# Editing a nanobody against a Gordonia GRAM domain protein

The target is a GRAM domain-containing protein from Gordonia, possibly just one domain of it: MSDDSPLATWQAARSMGKMAVPGELQLTRTHVIFEPKSKRAAGARFSVRLSFVAAVGTAPGTGKFFSGGKRERLCVTLGDGSEWLFVMGGLDDVTQRIRERLGGQR

The starting binder is a nanobody: EVQLVESGGGLVQPGGSLTLSCAASGFTFRYADMAWYRQAPGKKRELVAGIDSLGFIDYMDSVKGRFTISRDNAKNSVYLQMNSLRAEDTAVYYCAAVTADDPDTIYWGQGTLVTVSS

Modelled complex:
Amino acid sequence: MSDDSPLATWQAARSMGKMAVPGELQLTRTHVIFEPKSKRAAGARFSVRLSFVAAVGTAPGTGKFFSGGKRERLCVTLGDGSEWLFVMGGLDDVTQRIRERLGGQR
Amino acid sequence: EVQLVESGGGLVQPGGSLTLSCAASGFTFRYADMAWYRQAPGKKRELVAGIDSLGFIDYMDSVKGRFTISRDNAKNSVYLQMNSLRAEDTAVYYCAAVTADDPDTIYWGQGTLVTVSS
Repeated sequence: MSDDSPLATWQAARSMGKMAVPGELQLTRTHVIFEPKSKRAAGARFSVRLSFVAAVGTAPGTGKFFSGGKRERLCVTLGDGSEWLFVMGGLDDVTQRIRERLGGQR
Repeated sequence: EVQLVESGGGLVQPGGSLTLSCAASGFTFRYADMAWYRQAPGKKRELVAGIDSLGFIDYMDSVKGRFTISRDNAKNSVYLQMNSLRAEDTAVYYCAAVTADDPDTIYWGQGTLVTVSS
């Protein structure tokens, strides 16, 4: 029986289109998940297995207010090269925690 | 059903002050990014100040130290305090929003005119 309870959570906003959609970034034993706060923003939900994550790091802000702003962002790079971007605090902590799990995934 | 209603524009002398207000409805305000833009005759619409749902604030360089953006989530409102006004601040000021459930669309108010003149 799988235990999908989060090992860690962070307040975050997913960069989408012209804004950063607020929600919660979650790290489980097997997944990285983003749950938007608004039910009306269900399309902002993101869930991937850690085995499909190629890298995690940071990316600079866009420099435009309505494109996620000027703040540095978490960047989750998937095996297909796609990048998923999150505005949040604690970038060193989240990066370290996810990288530790990537090293242990099959 | 998104509505943004600006108020507070008017005629003011150089060095004067105005407060603009924008009342919002039709979306969950606390989850939206809000901004003020302005457009002078013959010029492109430009960002003046923005405040996102996380509280991050951005200003255009020429208004830093003179203008202050704020939001009141209990009143579904965003404000622009404009101090030390100059002739080049003359423009129509627009409230703008991007909502969490429609993050590819900028919603615009009708605008409020600010004229800075001797």

Every structure and every effect on binding described here comes from computation rather than measurement. Residues are numbered sequentially along each chain, not by an antibody scheme.

The starting design gathers around the target's helical Phe65 and Phe66. These rings meet binder Asp33 and Ala35 in CDR1, Tyr37 and Leu47 in the framework, and parts of CDR2 and CDR3. CDR2 also reaches target Lys70 and Arg71, while CDR3 lies against target Met16, Lys18, Met19 and Arg40. Each mutant is built on, and compared with, the best design so far, called the current lead.

1. Asp33Ile replaces a CDR1 acid that rests against target Met19, Phe65 and Phe66. The mutant is less likely to bind, by the model, and is dropped. No reliable pose emerges, so contacts cannot explain the result, but greasy neighbors apparently do not guarantee that a greasy side chain fits.

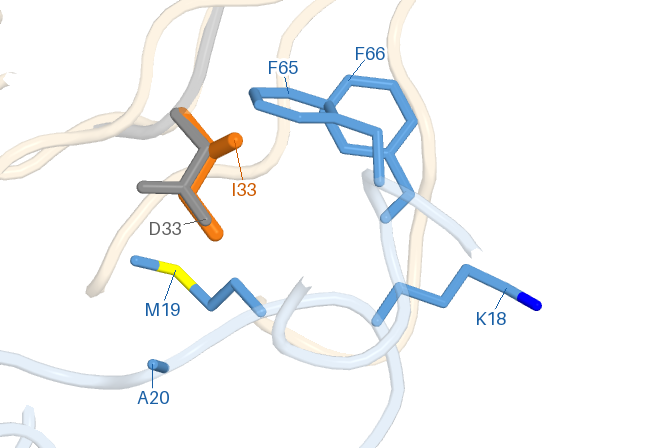
Asp33Ile laid onto the earlier pose near target Met19, Phe65 and Phe66, with the old side chain gray, the new one orange and target residues blue. Throughout, dashed lines are the polar contacts of just the one model drawn; the text counts only contacts that most of the models share.

2. Gly50Ile adds a branched side chain where CDR2 only grazes target Phe65. The edit is computed to be strongly unfavorable, and glycine stays. The model cannot place this mutant with confidence. Isoleucine may crowd the ring or strain the binder's backbone.

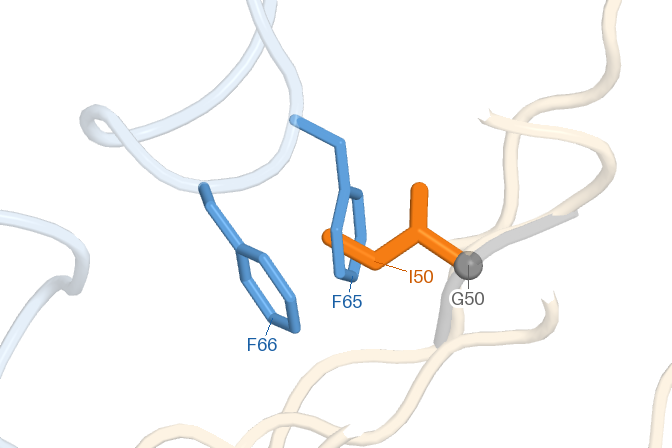
Gly50Ile laid onto the earlier pose, beside target Phe65 and Phe66.

3. Asp33Gln and Ile51Glu change the acid beside target Met19, Phe65 and Phe66, and a CDR2 residue that just brushes Phe65. Together they are computed to be favorable, giving a new current lead. Gln33 lies against target Phe66 and hydrogen-bonds to its backbone, while Glu51 stays peripheral. Binder Leu54 gains target Gln11, Ala12 and Val87, though binder Tyr31 and Asp58 lose contacts. A neutral amide plausibly suits this nonpolar spot better than a charge, but neither edit is tested alone.

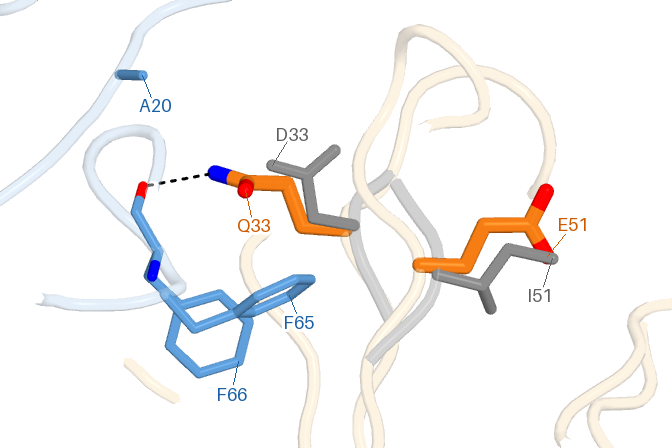
Asp33Gln and Ile51Glu near target Ala20, Phe65 and Phe66, with the old binder laid onto the new pose.

4. Leu54Phe puts a ring where the CDR2 leucine meets target Gln11, Ala12 and Val87. By the model, binding becomes much less likely, so leucine is kept. Phenylalanine still reaches Gln11 and Ala12 but loses Val87, suggesting that a flat ring fits these strands less well than a branched chain.

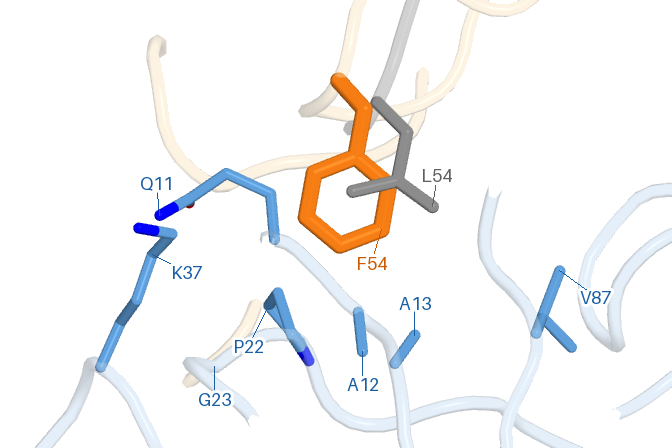
Leu54Phe with target Gln11, Ala12 and Val87.

5. Val98Gly and Pro103Ile both alter CDR3. In the current lead, Val98 touches target Met19 and Phe66, and Pro103 now sits by target Val21 and Ala41. The model rates this mutant more likely to bind, and both edits carry forward. Gly98 makes little contact, while Ile103 settles against target Met16 and Met19, with a backbone-to-backbone hydrogen bond to Lys18. The loop may benefit from extra flexibility, though the two contributions cannot be separated.

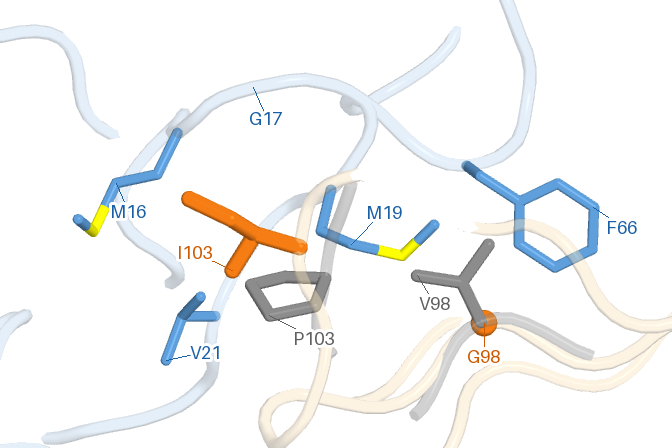
Val98Gly and Pro103Ile near target Met16, Met19, Val21 and Phe66, with the old binder laid onto the new pose.

6. Gly50Trp places the largest side chain where glycine skims target Phe65. The computed effect is unfavorable, and the current lead stands. Trp50 does lean on Phe65, but binder Phe56 loses target Arg71, so making room may disturb the rest of CDR2. Size cannot be the whole story, since the smaller isoleucine brought a larger setback in the starting design.

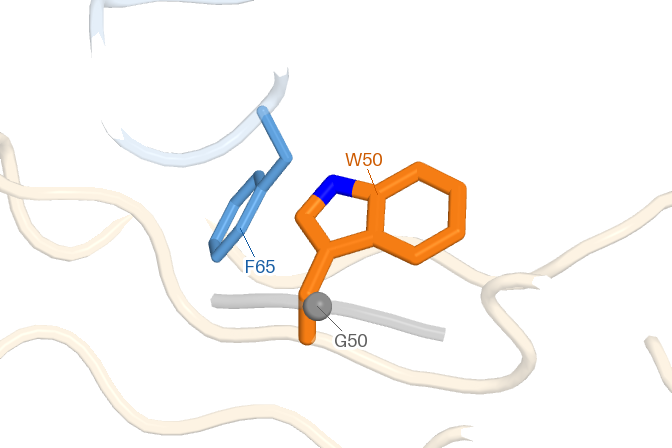
Gly50Trp beside target Phe65.

7. Ser53Phe enlarges a small CDR2 residue that touches target Pro22. This mutant is more likely to bind, by the model, and becomes the current lead. Phe53 keeps Pro22 and extends over target Gln11, Ala12 and Ala13, while binder Gln33 picks up target Phe65. The small alanines probably leave an open surface that a ring can cover and serine cannot.

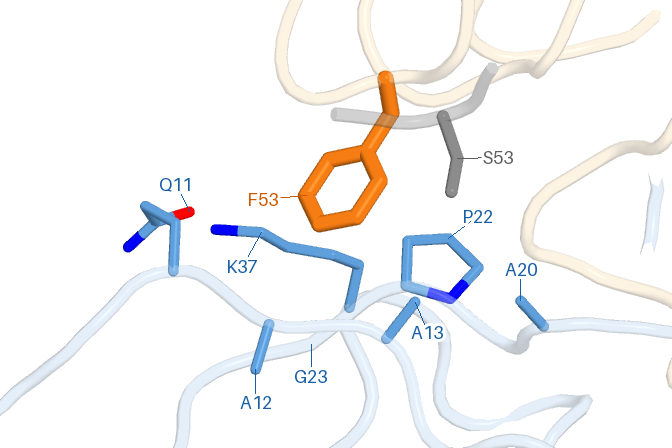
Ser53Phe with target Gln11, Ala12, Ala13 and Pro22.

8. Gly50Glu and Glu51Trp change neighbors that each have only glancing contact with target Phe65. The pair is computed to be highly unfavorable and is discarded. Glu50 presses against Phe65, Trp51 stays marginal, and binder Ala35 and Leu47 lose target Phe66 and Phe65, respectively. A charge wedged beside the rings is a plausible cause, although Trp51 may share the blame.

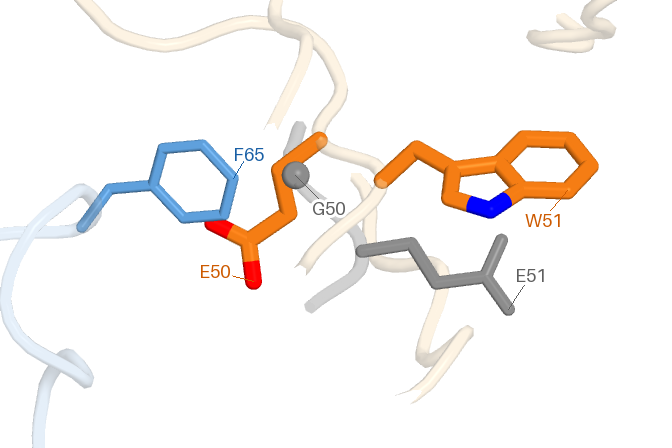
Gly50Glu and Glu51Trp beside target Phe65.

9. Asp52Pro and Ile103Val come together. Asp52 touches target Phe65 and forms a salt bridge with Arg71, while Ile103 now lies against target Val21 and Ala41. Binding is less likely, by the model, and neither edit is kept. Pro52 retains Phe65 without the salt bridge, Val103 moves to target Met16, Lys18 and Met19, and binder Gln33 loses a hydrogen bond to the backbone of target Ala20. The missing polar links may matter, but either edit could be responsible.

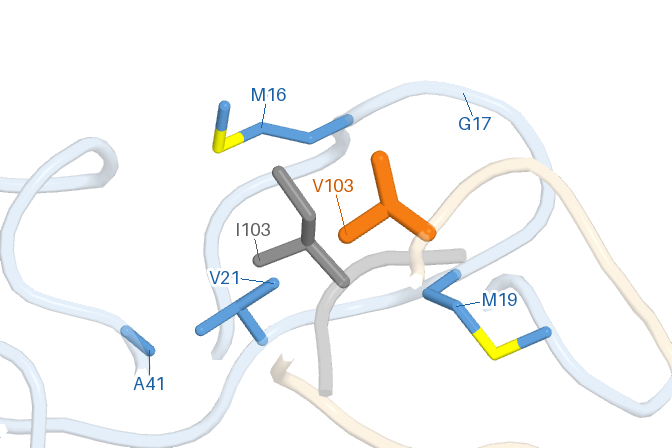
Ile103Val with target Met16, Met19, Val21 and Ala41.

10. Phe53Trp widens the ring lying over target Gln11, Ala12, Ala13 and Pro22. Computed to be favorable, the edit joins the current lead. Trp53 gives up Ala13, adds target Gly23 and Lys37, and hydrogen-bonds to the backbone of Ala12. Binder Phe56 also gains target Val87 and Met88. The indole likely helps by combining a broad face with an NH donor that phenylalanine lacks.

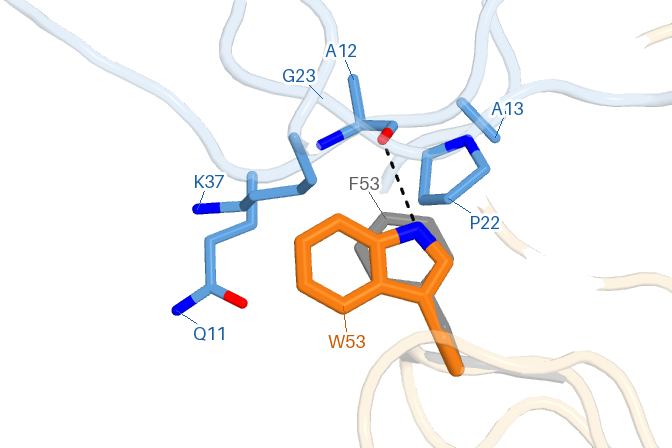
Phe53Trp with target Gln11, Ala12, Pro22, Gly23 and Lys37.

11. Asp58Lys reverses the charge of a CDR2 residue next to target Phe65. The model finds this mutant far less likely to bind, so aspartate remains. Lys58 still meets Phe65, but binder Trp53 loses target Gln11 and Lys37. Asp58 paired with target Lys70 in the starting design, so repulsion from that basic loop is a reasonable guess.

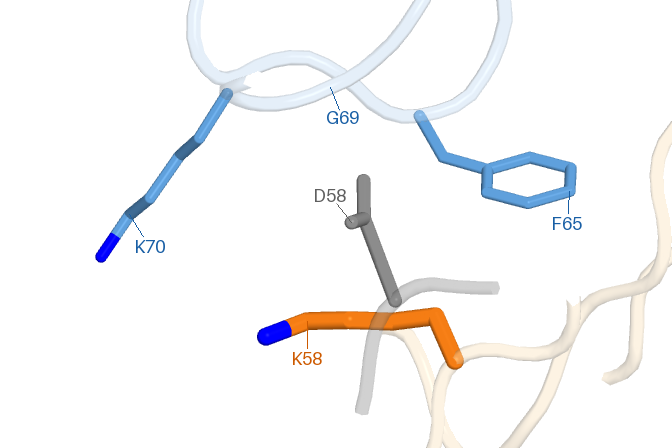
Asp58Lys with target Phe65, Gly69 and Lys70.

12. Glu51Phe and Ile103Trp put aromatics at a position that hardly reaches target Phe65 and one that touches target Val21 and Ala41. The combination is computed to be very unfavorable and is set aside. Trp103 keeps those partners and adds target Met16, Lys18, Met19, Gly43 and Ala44. However, binder Trp53 loses its hydrogen bond to target Ala12, and binder Gln33 loses target Phe65. Gains in one loop may come at the expense of the others, though neither edit is isolated.

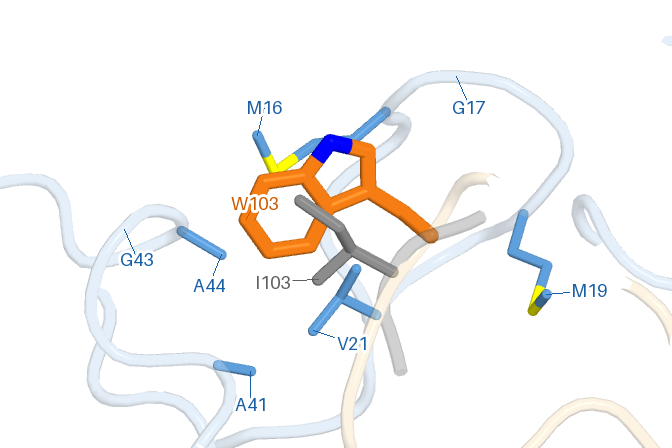
Ile103Trp with target Met16, Met19, Val21, Ala41, Gly43 and Ala44.

13. Gln33Tyr replaces the amide that touches both target phenylalanines and hydrogen-bonds to the backbones of target Ala20 and Phe66. By the model, the mutant is less likely to bind, and glutamine stays. Tyr33 adds target Met19 and Pro22 and keeps the bond to Ala20, but not the one to Phe66. Binder Trp53 also loses its hydrogen bond. Bridging two stretches of target backbone seems worth more than added bulk.

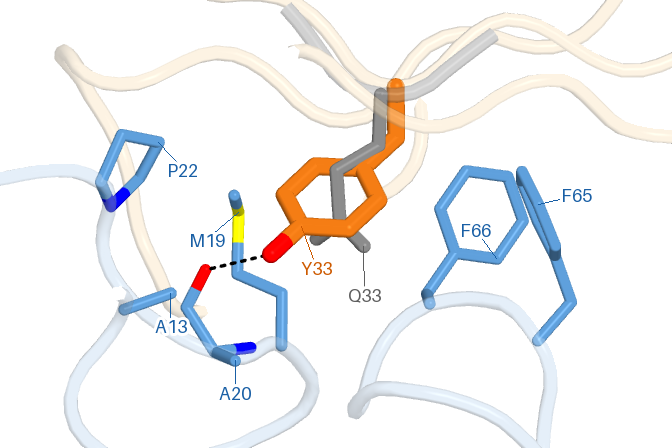
Gln33Tyr with target Met19, Ala20, Pro22, Phe65 and Phe66.

14. Phe56Ile and Gly98Pro change a ring resting on target Arg71, Val87 and Met88, and a glycine at the fringe of target Met19 and Phe66. The computed result is sharply unfavorable, and both are rejected. Ile56 scarcely reaches Arg71, Pro98 contacts Met19 and Phe66, and the pose shifts. Lost aromatic coverage, a stiffer CDR3 or both could explain it.

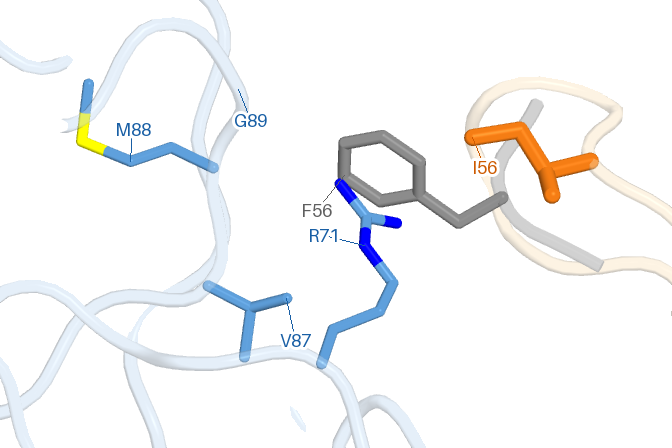
Phe56Ile with target Arg71, Val87 and Met88.

15. Ala100Tyr enlarges a CDR3 residue that sits against target Pro22. This mutant is much less likely to bind, by the model, so alanine is retained. Tyr100 meets target Val21 instead, and binder Gln33 loses target Phe65 and its bond to Ala20. The ring probably cannot fit where the methyl group did.

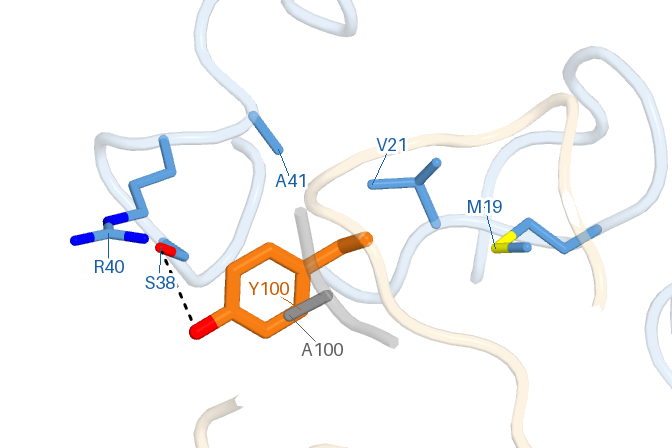
Ala100Tyr near target Met19, Val21 and Arg40, with the old binder laid onto the new pose.

16. Asp101Trp replaces a CDR3 acid that hydrogen-bonds to target Ser38 and lies against Arg40. The edit is computed to be unfavorable and is not adopted. Trp101 touches both residues but makes no hydrogen bond, suggesting that this polar, basic loop prefers a small acceptor.

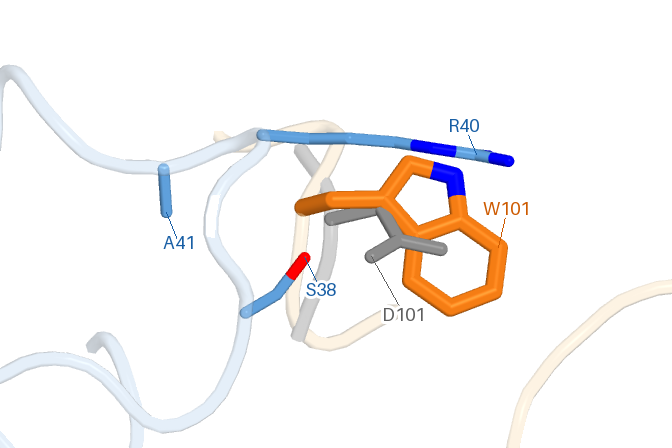
Asp101Trp with target Ser38, Arg40 and Ala41.

The best design overall is mutant 10, which carries Asp33Gln, Ile51Glu, Ser53Trp, Val98Gly and Pro103Ile. By the model, it is far more likely to bind than the starting design, and its interface is predicted with confidence.

Its sequence is: EVQLVESGGGLVQPGGSLTLSCAASGFTFRYAQMAWYRQAPGKKRELVAGEDWLGFIDYMDSVKGRFTISRDNAKNSVYLQMNSLRAEDTAVYYCAAGTADDIDTIYWGQGTLVTVSS

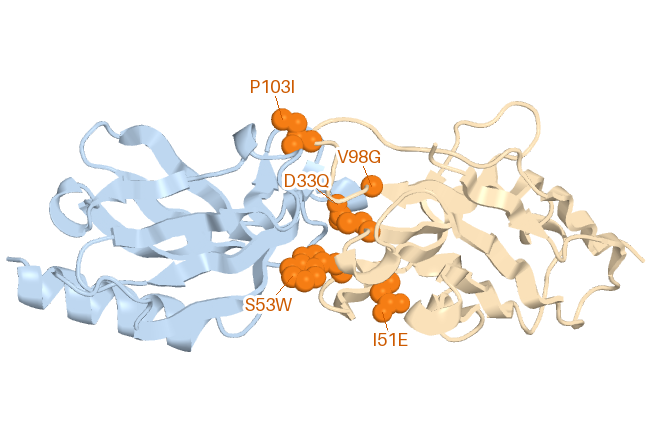
The final complex, with the target pale blue, the binder pale orange and side chains that differ from the start as orange spheres.

The predictions favor a binder that cradles target Phe65 and Phe66 with Ala35, Tyr37, Leu47, Ala96 and Ile106, while a neutral amide at binder position 33 bonds to the target backbone. The clearest gain is a large aromatic at 53, preferably tryptophan, covering target Gln11, Ala12 and Pro22. Elsewhere in CDR2, they favor glycine at 50, leucine at 54 and an acid at 58. In CDR3, they favor a small residue at 100 and aspartate at 101. Asp52, Phe56, Gly98 and Ile103 also belong to the preferred binder, though their support comes only from paired edits.

The predictions argue against filling binder position 50, placing a positive charge at 58, or putting large rings at 33, 54, 100 or 101. Against this target, extra contact tends not to pay when it costs the hydrogen bonds of binder Gln33 and Trp53 or loosens the fit around the two target phenylalanines.